# Nanobody design against an archaeal DUF1579 domain-containing protein

Target: MVNAESTINRLTGEWSVSMKFSMEGGVAKGRGTAVGRSIALGRGVQFVLKGNLEGIGTYEDNSLVAYDAEEDTICLFTVTSMGVVHTRTGRYEGGDTLVMRWSGRLRGRPAEEEITVSLFSEDAFAIRQVVRVDGTITTIGEYQYQRSGHGVLEEPVPTFA

Starting nanobody, numbered sequentially like the target: QVQLQESGGGSVQAGGSLRLSCVASGSFLRFYSVDWYRQAPGKQRELVAGITTDGDTNYGDFVKGRFTISRDNAKNTVYLQMDSLKPEDTAVYYCAAELDFQGSLSNKYWGHGTQVTVSS

Predicted starting complex, target first:
């Protein structure tokens, strides 16, 4: 059965990530690793990203994501090493895409954020982040995740005795 | 993390000019908003000028067109050109940088300061 919880649980496991942030100060690129852990007996996922952004430094992102069935709402709570503390919400519209939004203030100005998670396979997904401040896009974040531990083998594994 | 070093301070006569520099290392300053602050003995630190990652500037009211902030991201440096200096401008000048990432607040990093002394 494909539903919000089963879709969220596809984030579990170990991942490598490449990151690209297009910002007013230019492009920042980075790499890292992430671990998604099933929590509360499969009711949600804790997702922890640790990496480094070229020209900025160490970056960490800790998220909890779950589906509130009573409100028909996907909830994503995130704390980052850069000081982001946001609750994002959205509805599960079916399929392999999760879209969640936050609105509030950034540095005292009205701001909005949209997070799109696109699940391509059991072994690959992407996140696109769009941040608007006073209606103007100030950041586009792009994360490309590839499952690690299932290894992308460049050639078939030989059979050994 | 970013580390900041100010230079260009010194002693000048009233009406003179100085150019302060704030050089960054350990990070790319193009990702940071940078402010200049000053603090005279016995007074609270006050904003002199600021420059954002996209080049917008702002100035404290007391500046009245006498100072100009600018940035050169290729040199990882922010400048404060100070003209028509007055004895009231005597202070330690600090640069401060704050990462502009995803629109969110980050830690503010401070330089060690440079002394500006303006004689009558």
């Amino acid at each position: 059965m494909v539903n919000a919880e089963s879709t969220i649980n596809r984030l579990t496991g170990e991942w490598s990530v490449s990151m690209k942030f297009s910002m007013e100060g230019g492009v920042a690129k980075g790499r890292g690793t992430a671990v998604g852990r099933s929590i509360a007996l499969g009711r949600g996922v804790q997702f922890v990203l640790k990496g480094n952004l070229e020209g900025i430094g160490t970056y960490e992102d800790n998220s909890l994501v779950a589906y509130d069935a009573e409100e028909d709402t996907i909830c994503l709570f995130t704390v980052t090493s850069m000081g982001v503390v946001h609750t994002r919400t959205g509805r599960y519209e079916g399929g392999d895409t999760l879209v969640m939004r936050w609105s509030g203030r950034l540095r005292g100005r009205p701001a909005e954020e949209e997070i799109t998670v696109s699940l391509f396979s059991e072994d690959a997904f992407a996140i696109r982040q769009v941040v608007r401040v006073d209606g103007t896009i100030t950041t586009i974040g792009e994360y490309q995740y590839q499952r690690s531990g299932h290894g992308v083998l460049e050639e078939p594994v030989p059979t050994f005795a | 993390q970013v580390q900041l070093q100010e230079s260009g301070g010194g002693s000048v006569q009233a009406g003179g000019s100085l150019r302060l520099s704030c050089v960054a290392s350990g990070s790319f300053l193009r990702f940071y908003s940078v402010d200049w602050y000053r603090q005279a003995p016995g007074k609270q630190r006050e904003l002199v000028a600021g420059i954002t990652t996209d080049g917008d500037t702002n100035y404290g009211d007391f500046v009245k067109g006498r100072f100009t902030i600018s940035r050169d991201n290729a040199k990882n440096t922010v400048y404060l050109q100070m003209d028509s200096l007055k004895p009231e401008d005597t202070a330690v000048y600090y640069c401060a940088a704050e990462l502009d990432f995803q629109g969110s607040l980050s830690n503010k990093y401070w330089g060690h300061g440079t002394q500006v002394t303006v004689s009558s």

All structures here are computed, and every statement about binding rests on a prediction rather than a measurement.

## CDR1 and CDR2 at the target's E24 and G55 loops

Design 1 applies F31Y+T53N to the starting nanobody, our first reference. Binder F31 lies against target M23, G25–A28, G55 and I56, while T53 grazes target E24 and G25. The pair is predicted to weaken binding greatly. No reliable pose emerges. An added hydroxyl may suit F31's largely nonpolar site poorly, but T53N could also be responsible.

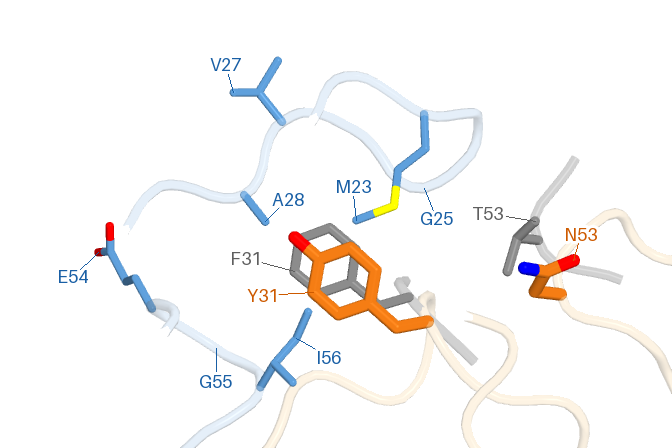
F31Y+T53N near target M23, G25, V27 and I56, with old side chains gray, new ones orange and target residues blue. These views use one predicted model apiece and draw its polar contacts as dashes; the text goes by what most predictions agree on, which may be fewer bonds.

Design 2 carries Y32T+D54R. Binder Y32 brushes target I56, and D54 sits against the like-charged target E24. The predicted effect is strongly negative. Although arginine should complement E24, the complex cannot be modelled confidently, so its bulk or the loss of Y32's ring may matter more.

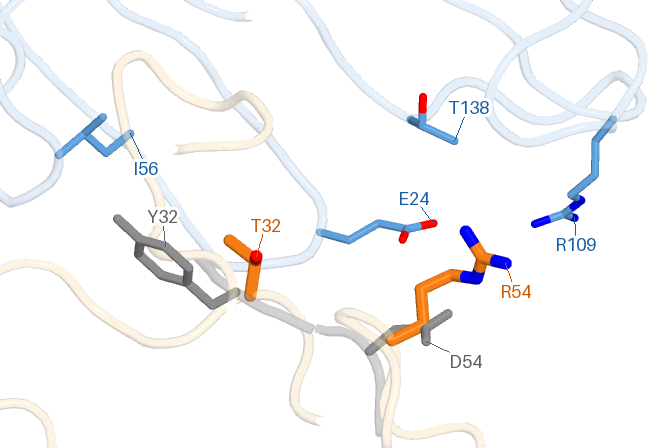
Y32T+D54R laid onto the reference pose, near target E24 and I56.

## CDR1 and CDR3 across the site

In design 3, F28Y+L105P, binder F28 rests on target E54 and G55, with a backbone hydrogen bond to G55, and L105 rests on target R107. The substitutions are predicted to be harmless, without being an improvement, and the reference stays. Y28 keeps the same contacts, while P105 meets target G83 and hydrogen-bonds to target R107 through backbone. Both positions appear to have some latitude.

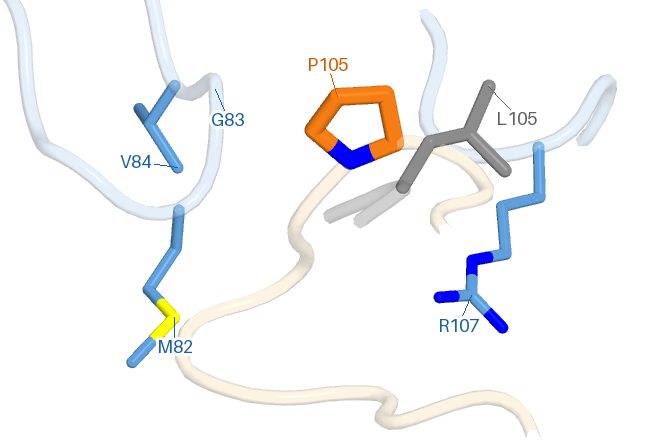
L105P near target G83 and R107.

Design 4 is S27D+L99N. Binder S27 skims target G55 and I56, and L99 nestles against target I56 and M82. This is a much poorer predicted binder, with no trustworthy pose. Plausibly, polar groups are costly beside these hydrophobic side chains.

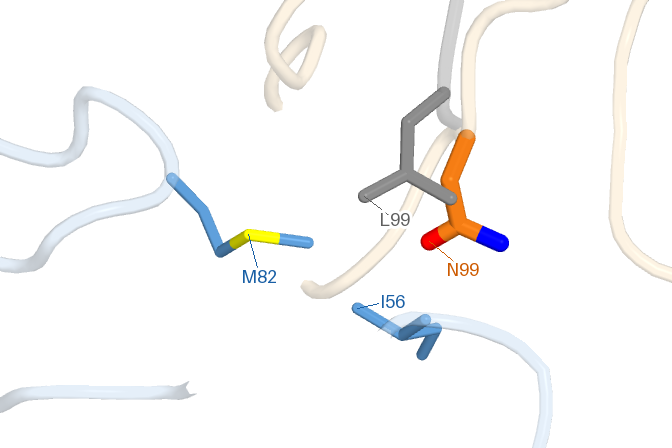
L99N beside target I56 and M82.

Design 5 introduces Q102R+G103Y. Binder Q102 hydrogen-bonds to target Q129, while G103 only just reaches target L106, R107 and T139. The combination is computed to be unfavorable. Yet R102 hydrogen-bonds to target Y59, Q129 and Y143, and Y103 lies against target L106, R107, V133 and T138. Binder R30 and F31 lose contacts at target G25 and G26, so gains in CDR3 may come at CDR1's expense.

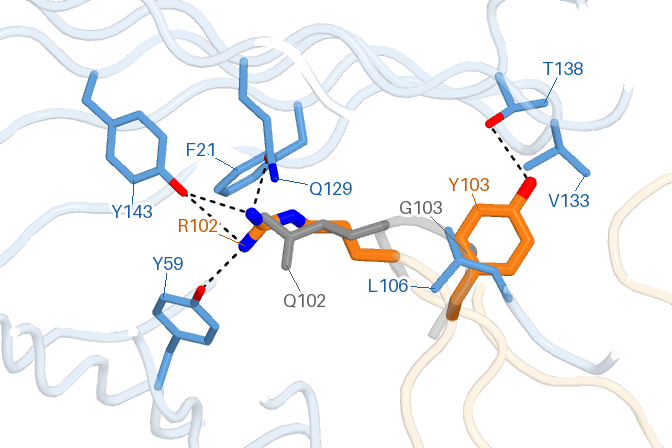
Q102R+G103Y near target Y59, L106, Q129, V133 and Y143.

Design 6, S27R+F28W, returns to the binder residues beside target E54, G55 and I56. Predicted binding is essentially unchanged, and neither substitution is kept. R27 hydrogen-bonds to the backbone of target I56, and W28 reproduces F28's contacts. A backbone hydrogen bond needs no particular ring, which may explain why three aromatics fit position 28.

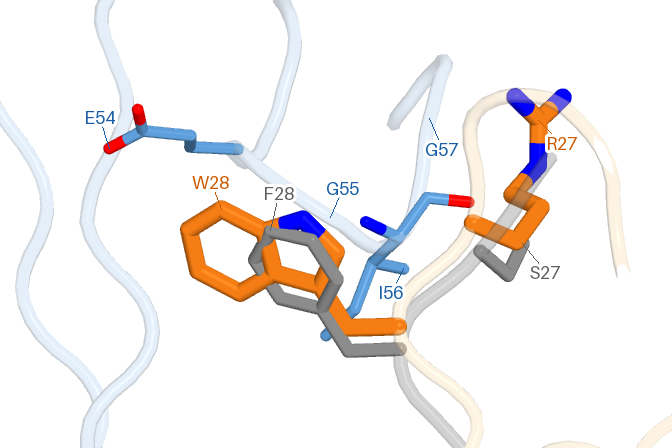
S27R+F28W near target E54, G55 and I56.

Design 7 combines G103A+S104E. Binder G103 lightly contacts target L106, R107 and T139, as S104 does target M82, V84 and L106. The pair is predicted to be harmful. A103 adds only glancing contacts, and binder R30 loses its hydrogen bond to target V27. E104 forms a backbone hydrogen bond to target R107 but presses on V84 and L106, probably poor company for a carboxylate.

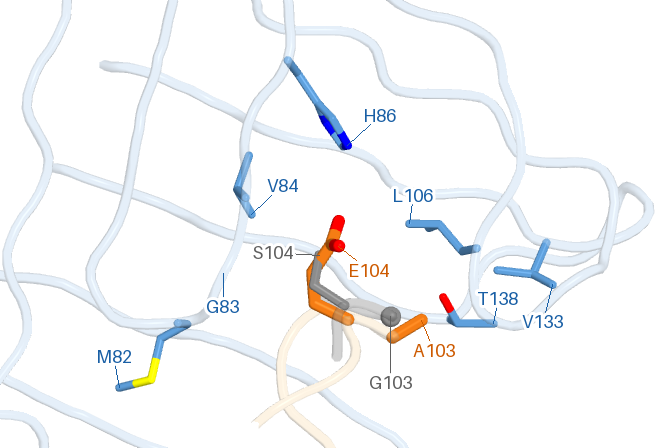
G103A+S104E near target V84, L106 and V133.

Design 8, F28L+Y32D, removes the binder ring on target E54 and G55 and the one bordering target I56. Binding is predicted to weaken sharply, and no dependable pose remains. Y32 has now been replaced in two such designs, hinting at a role in shaping the binder, though neither isolates it.

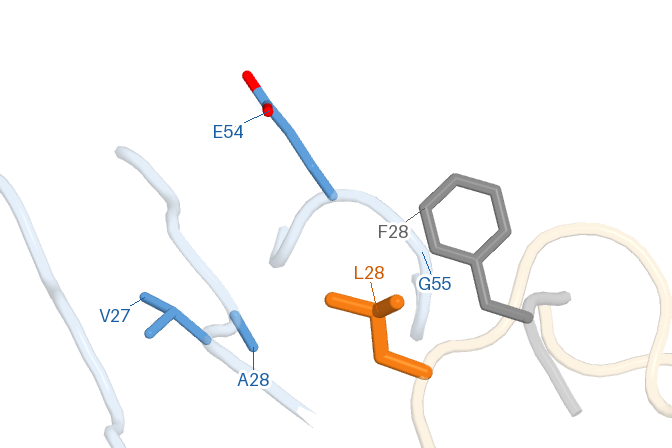
F28L near target E54 and G55.

## The target's M23–A28 stretch

Design 9 makes F31V+T53I, at the binder ring bridging target M23 and I56 and the threonine near target E24 and G25. The result is computed to be highly unfavorable, again without a credible pose. Valine probably cannot cover F31's broad footprint, but position 53 changes too, as in design 1.

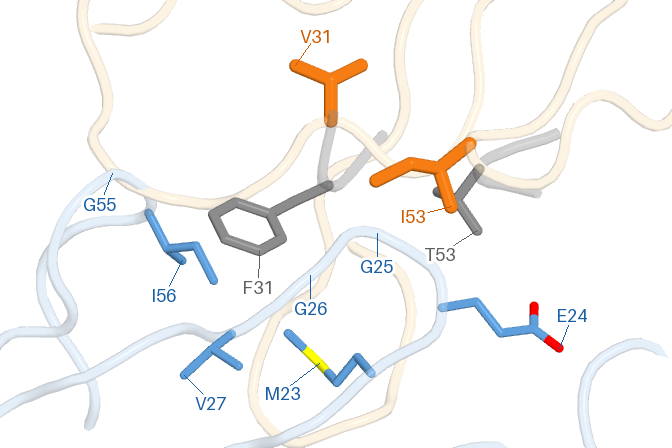
F31V+T53I laid onto the reference pose, near target M23, G25 and I56.

Design 10 is S27L+D54N, replacing the binder serine near target G55 and I56 and the aspartate facing target E24. It is predicted to strengthen binding and becomes the reference. L27 and N54 make only faint contact, with target G55 and E24 respectively, and binder F31 leaves G55. Relief of charge repulsion is the likeliest reason. Unlike the arginine of design 2, asparagine removes the negative charge without adding bulk.

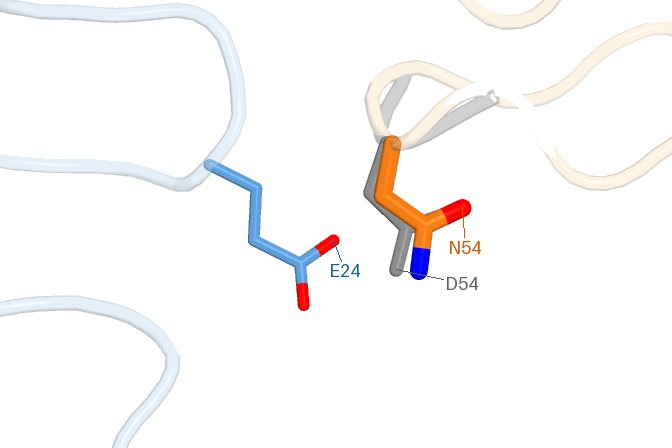
D54N beside target E24.

## Around the target's M82, V84 and L106–R109 loop

Design 11 adds G103Y+N107R. Binder G103 makes slight contact with target L106 and R107, and binder N107 with target S81 and M82. The predicted effect is positive, and both substitutions enter the reference. Y103 spreads over target L106, R107, R109, V133 and T138, hydrogen-bonding to both arginines. Binder R107 lies on target M82 and hydrogen-bonds to the backbone of target I56 and T58. Both seem to fill unused surface. Since G103Y also appears in design 5, its value may depend on the accompanying substitutions.

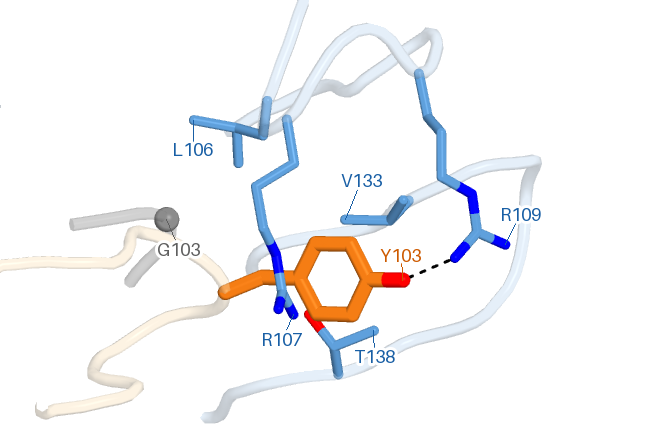
G103Y near target L106, R107, R109, V133 and T138.

In design 12, R30H+L105Y, binder R30 leans on target G25 and L105 on target R107. The outcome is a poorer predicted binder. H30 scarcely reaches G25, while Y105 still meets target R107. Histidine's shorter reach may be the cost, although the contacts change little.

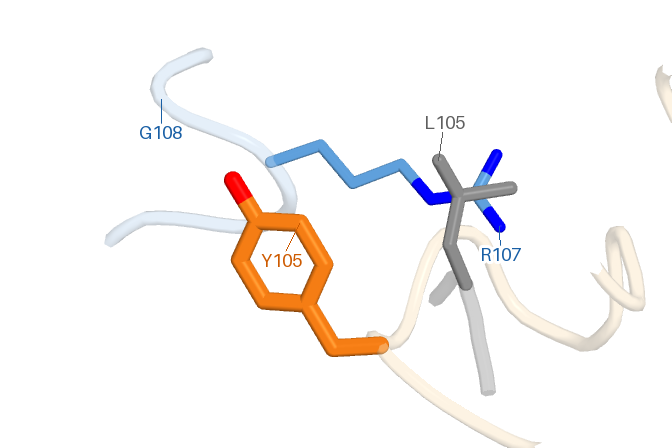
L105Y near target R107 and G108.

Design 13 brings Y32D+Y103E. Binder Y32 borders target G55 and I56, and Y103 covers the patch around target L106 and V133. These substitutions are predicted to be very harmful, leaving the pose uncertain. Despite the nearby target arginines, glutamate probably cannot replace a ring's packing. However, Y32D also features in design 8 and might alone account for the loss.

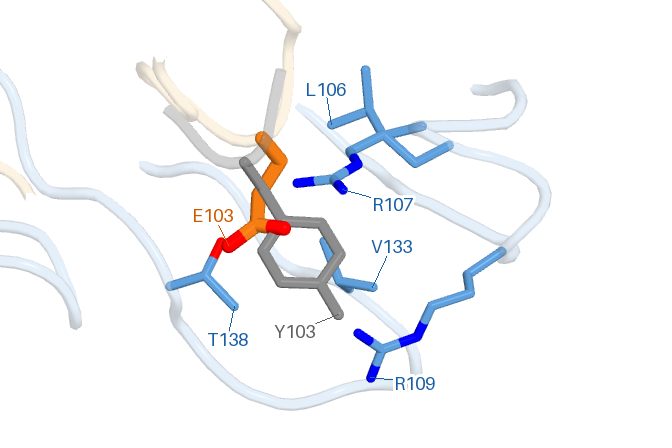
Y103E near target L106, R107, R109 and V133.

Design 14 introduces S104V+L105M. Binder S104 grazes target M82 and L106, while L105 lies on target R107. The pair is computed to be favorable and is carried into the reference. V104 settles against target V84, and M105 retains the leucine's contact. Binder R107 trades its hydrogen bond to target I56 for one to S81. A small nonpolar side chain plausibly suits V84 better than serine or glutamate does.

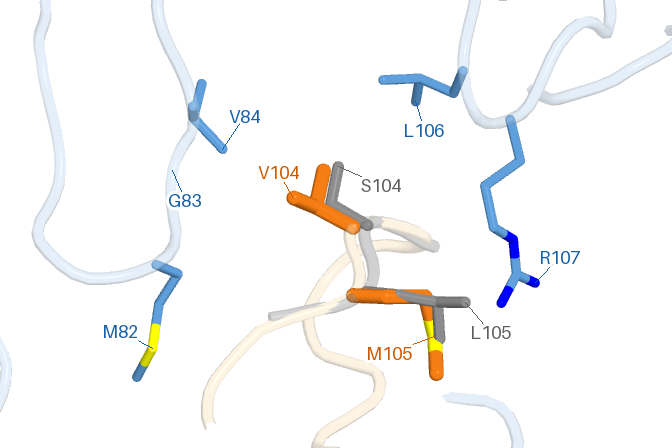
S104V+L105M near target V84, L106 and R107.

Design 15 is F101L+V104T. Binder F101 sits among target F21, M23, L53, I56, Y59 and M82, and V104 touches target V84. The predicted effect is severely negative. The pose shifts: L101 leaves its pocket and merely brushes target R107, T104 slips off V84, and binder Q102 loses target F21 and Q129. A new salt bridge from binder E98 to target R107 does not compensate. Leucine probably underfills the pocket, though threonine's polarity may contribute.

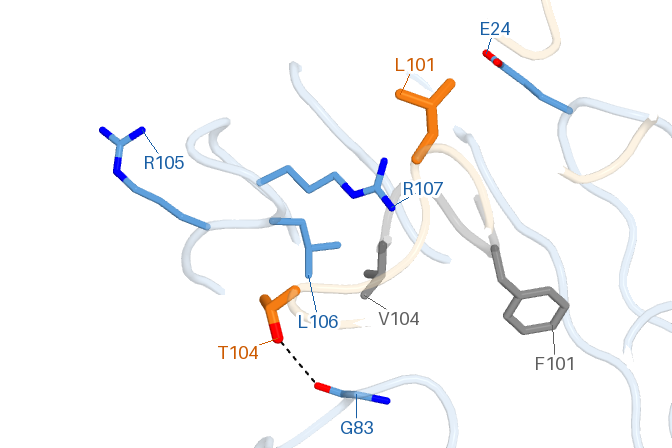
F101L+V104T near target G83, L106 and R107, with the reference binder laid onto the new pose.

## The whole interface

The best is design 14, carrying S27L+D54N+G103Y+S104V+L105M+N107R. It is a far better predicted binder than the start, with a confidently modelled interface.

Final sequence: QVQLQESGGGSVQAGGSLRLSCVASGLFLRFYSVDWYRQAPGKQRELVAGITTNGDTNYGDFVKGRFTISRDNAKNTVYLQMDSLKPEDTAVYYCAAELDFQYVMSRKYWGHGTQVTVSS

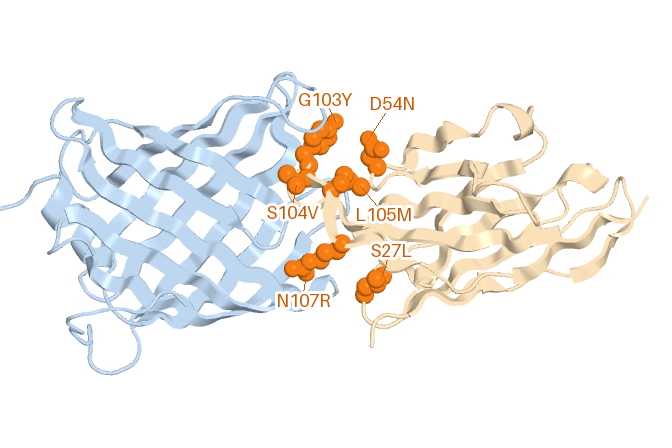
The final complex, with the target pale blue, the binder pale orange and substituted side chains as orange spheres.

Because substitutions come in pairs, individual preferences remain inferences. The predictions favor a hydrophobic core: binder F101 in the pocket around target F21 and Y59, L99 against target I56 and M82, and F31 across target M23–A28. Binder position 28 accepts different aromatics while keeping its backbone bond to target G55.

Around that core, they favor binder Q102 bonded to target Q129, tyrosine at 103 over target L106 and V133, valine at 104 on target V84, and arginine at 107 reaching target T58, S81 and M82. Opposite target E24, binder position 54 does best with a small neutral residue. Binder positions 27 and 105 are more permissive.

The predictions disfavor smaller side chains at binder 31 and 101, polar ones at 99 and 104, glutamate at 103, and replacement of R30, Y32 or T53. Extra hydrogen bonds alone do not ensure a better predicted binder.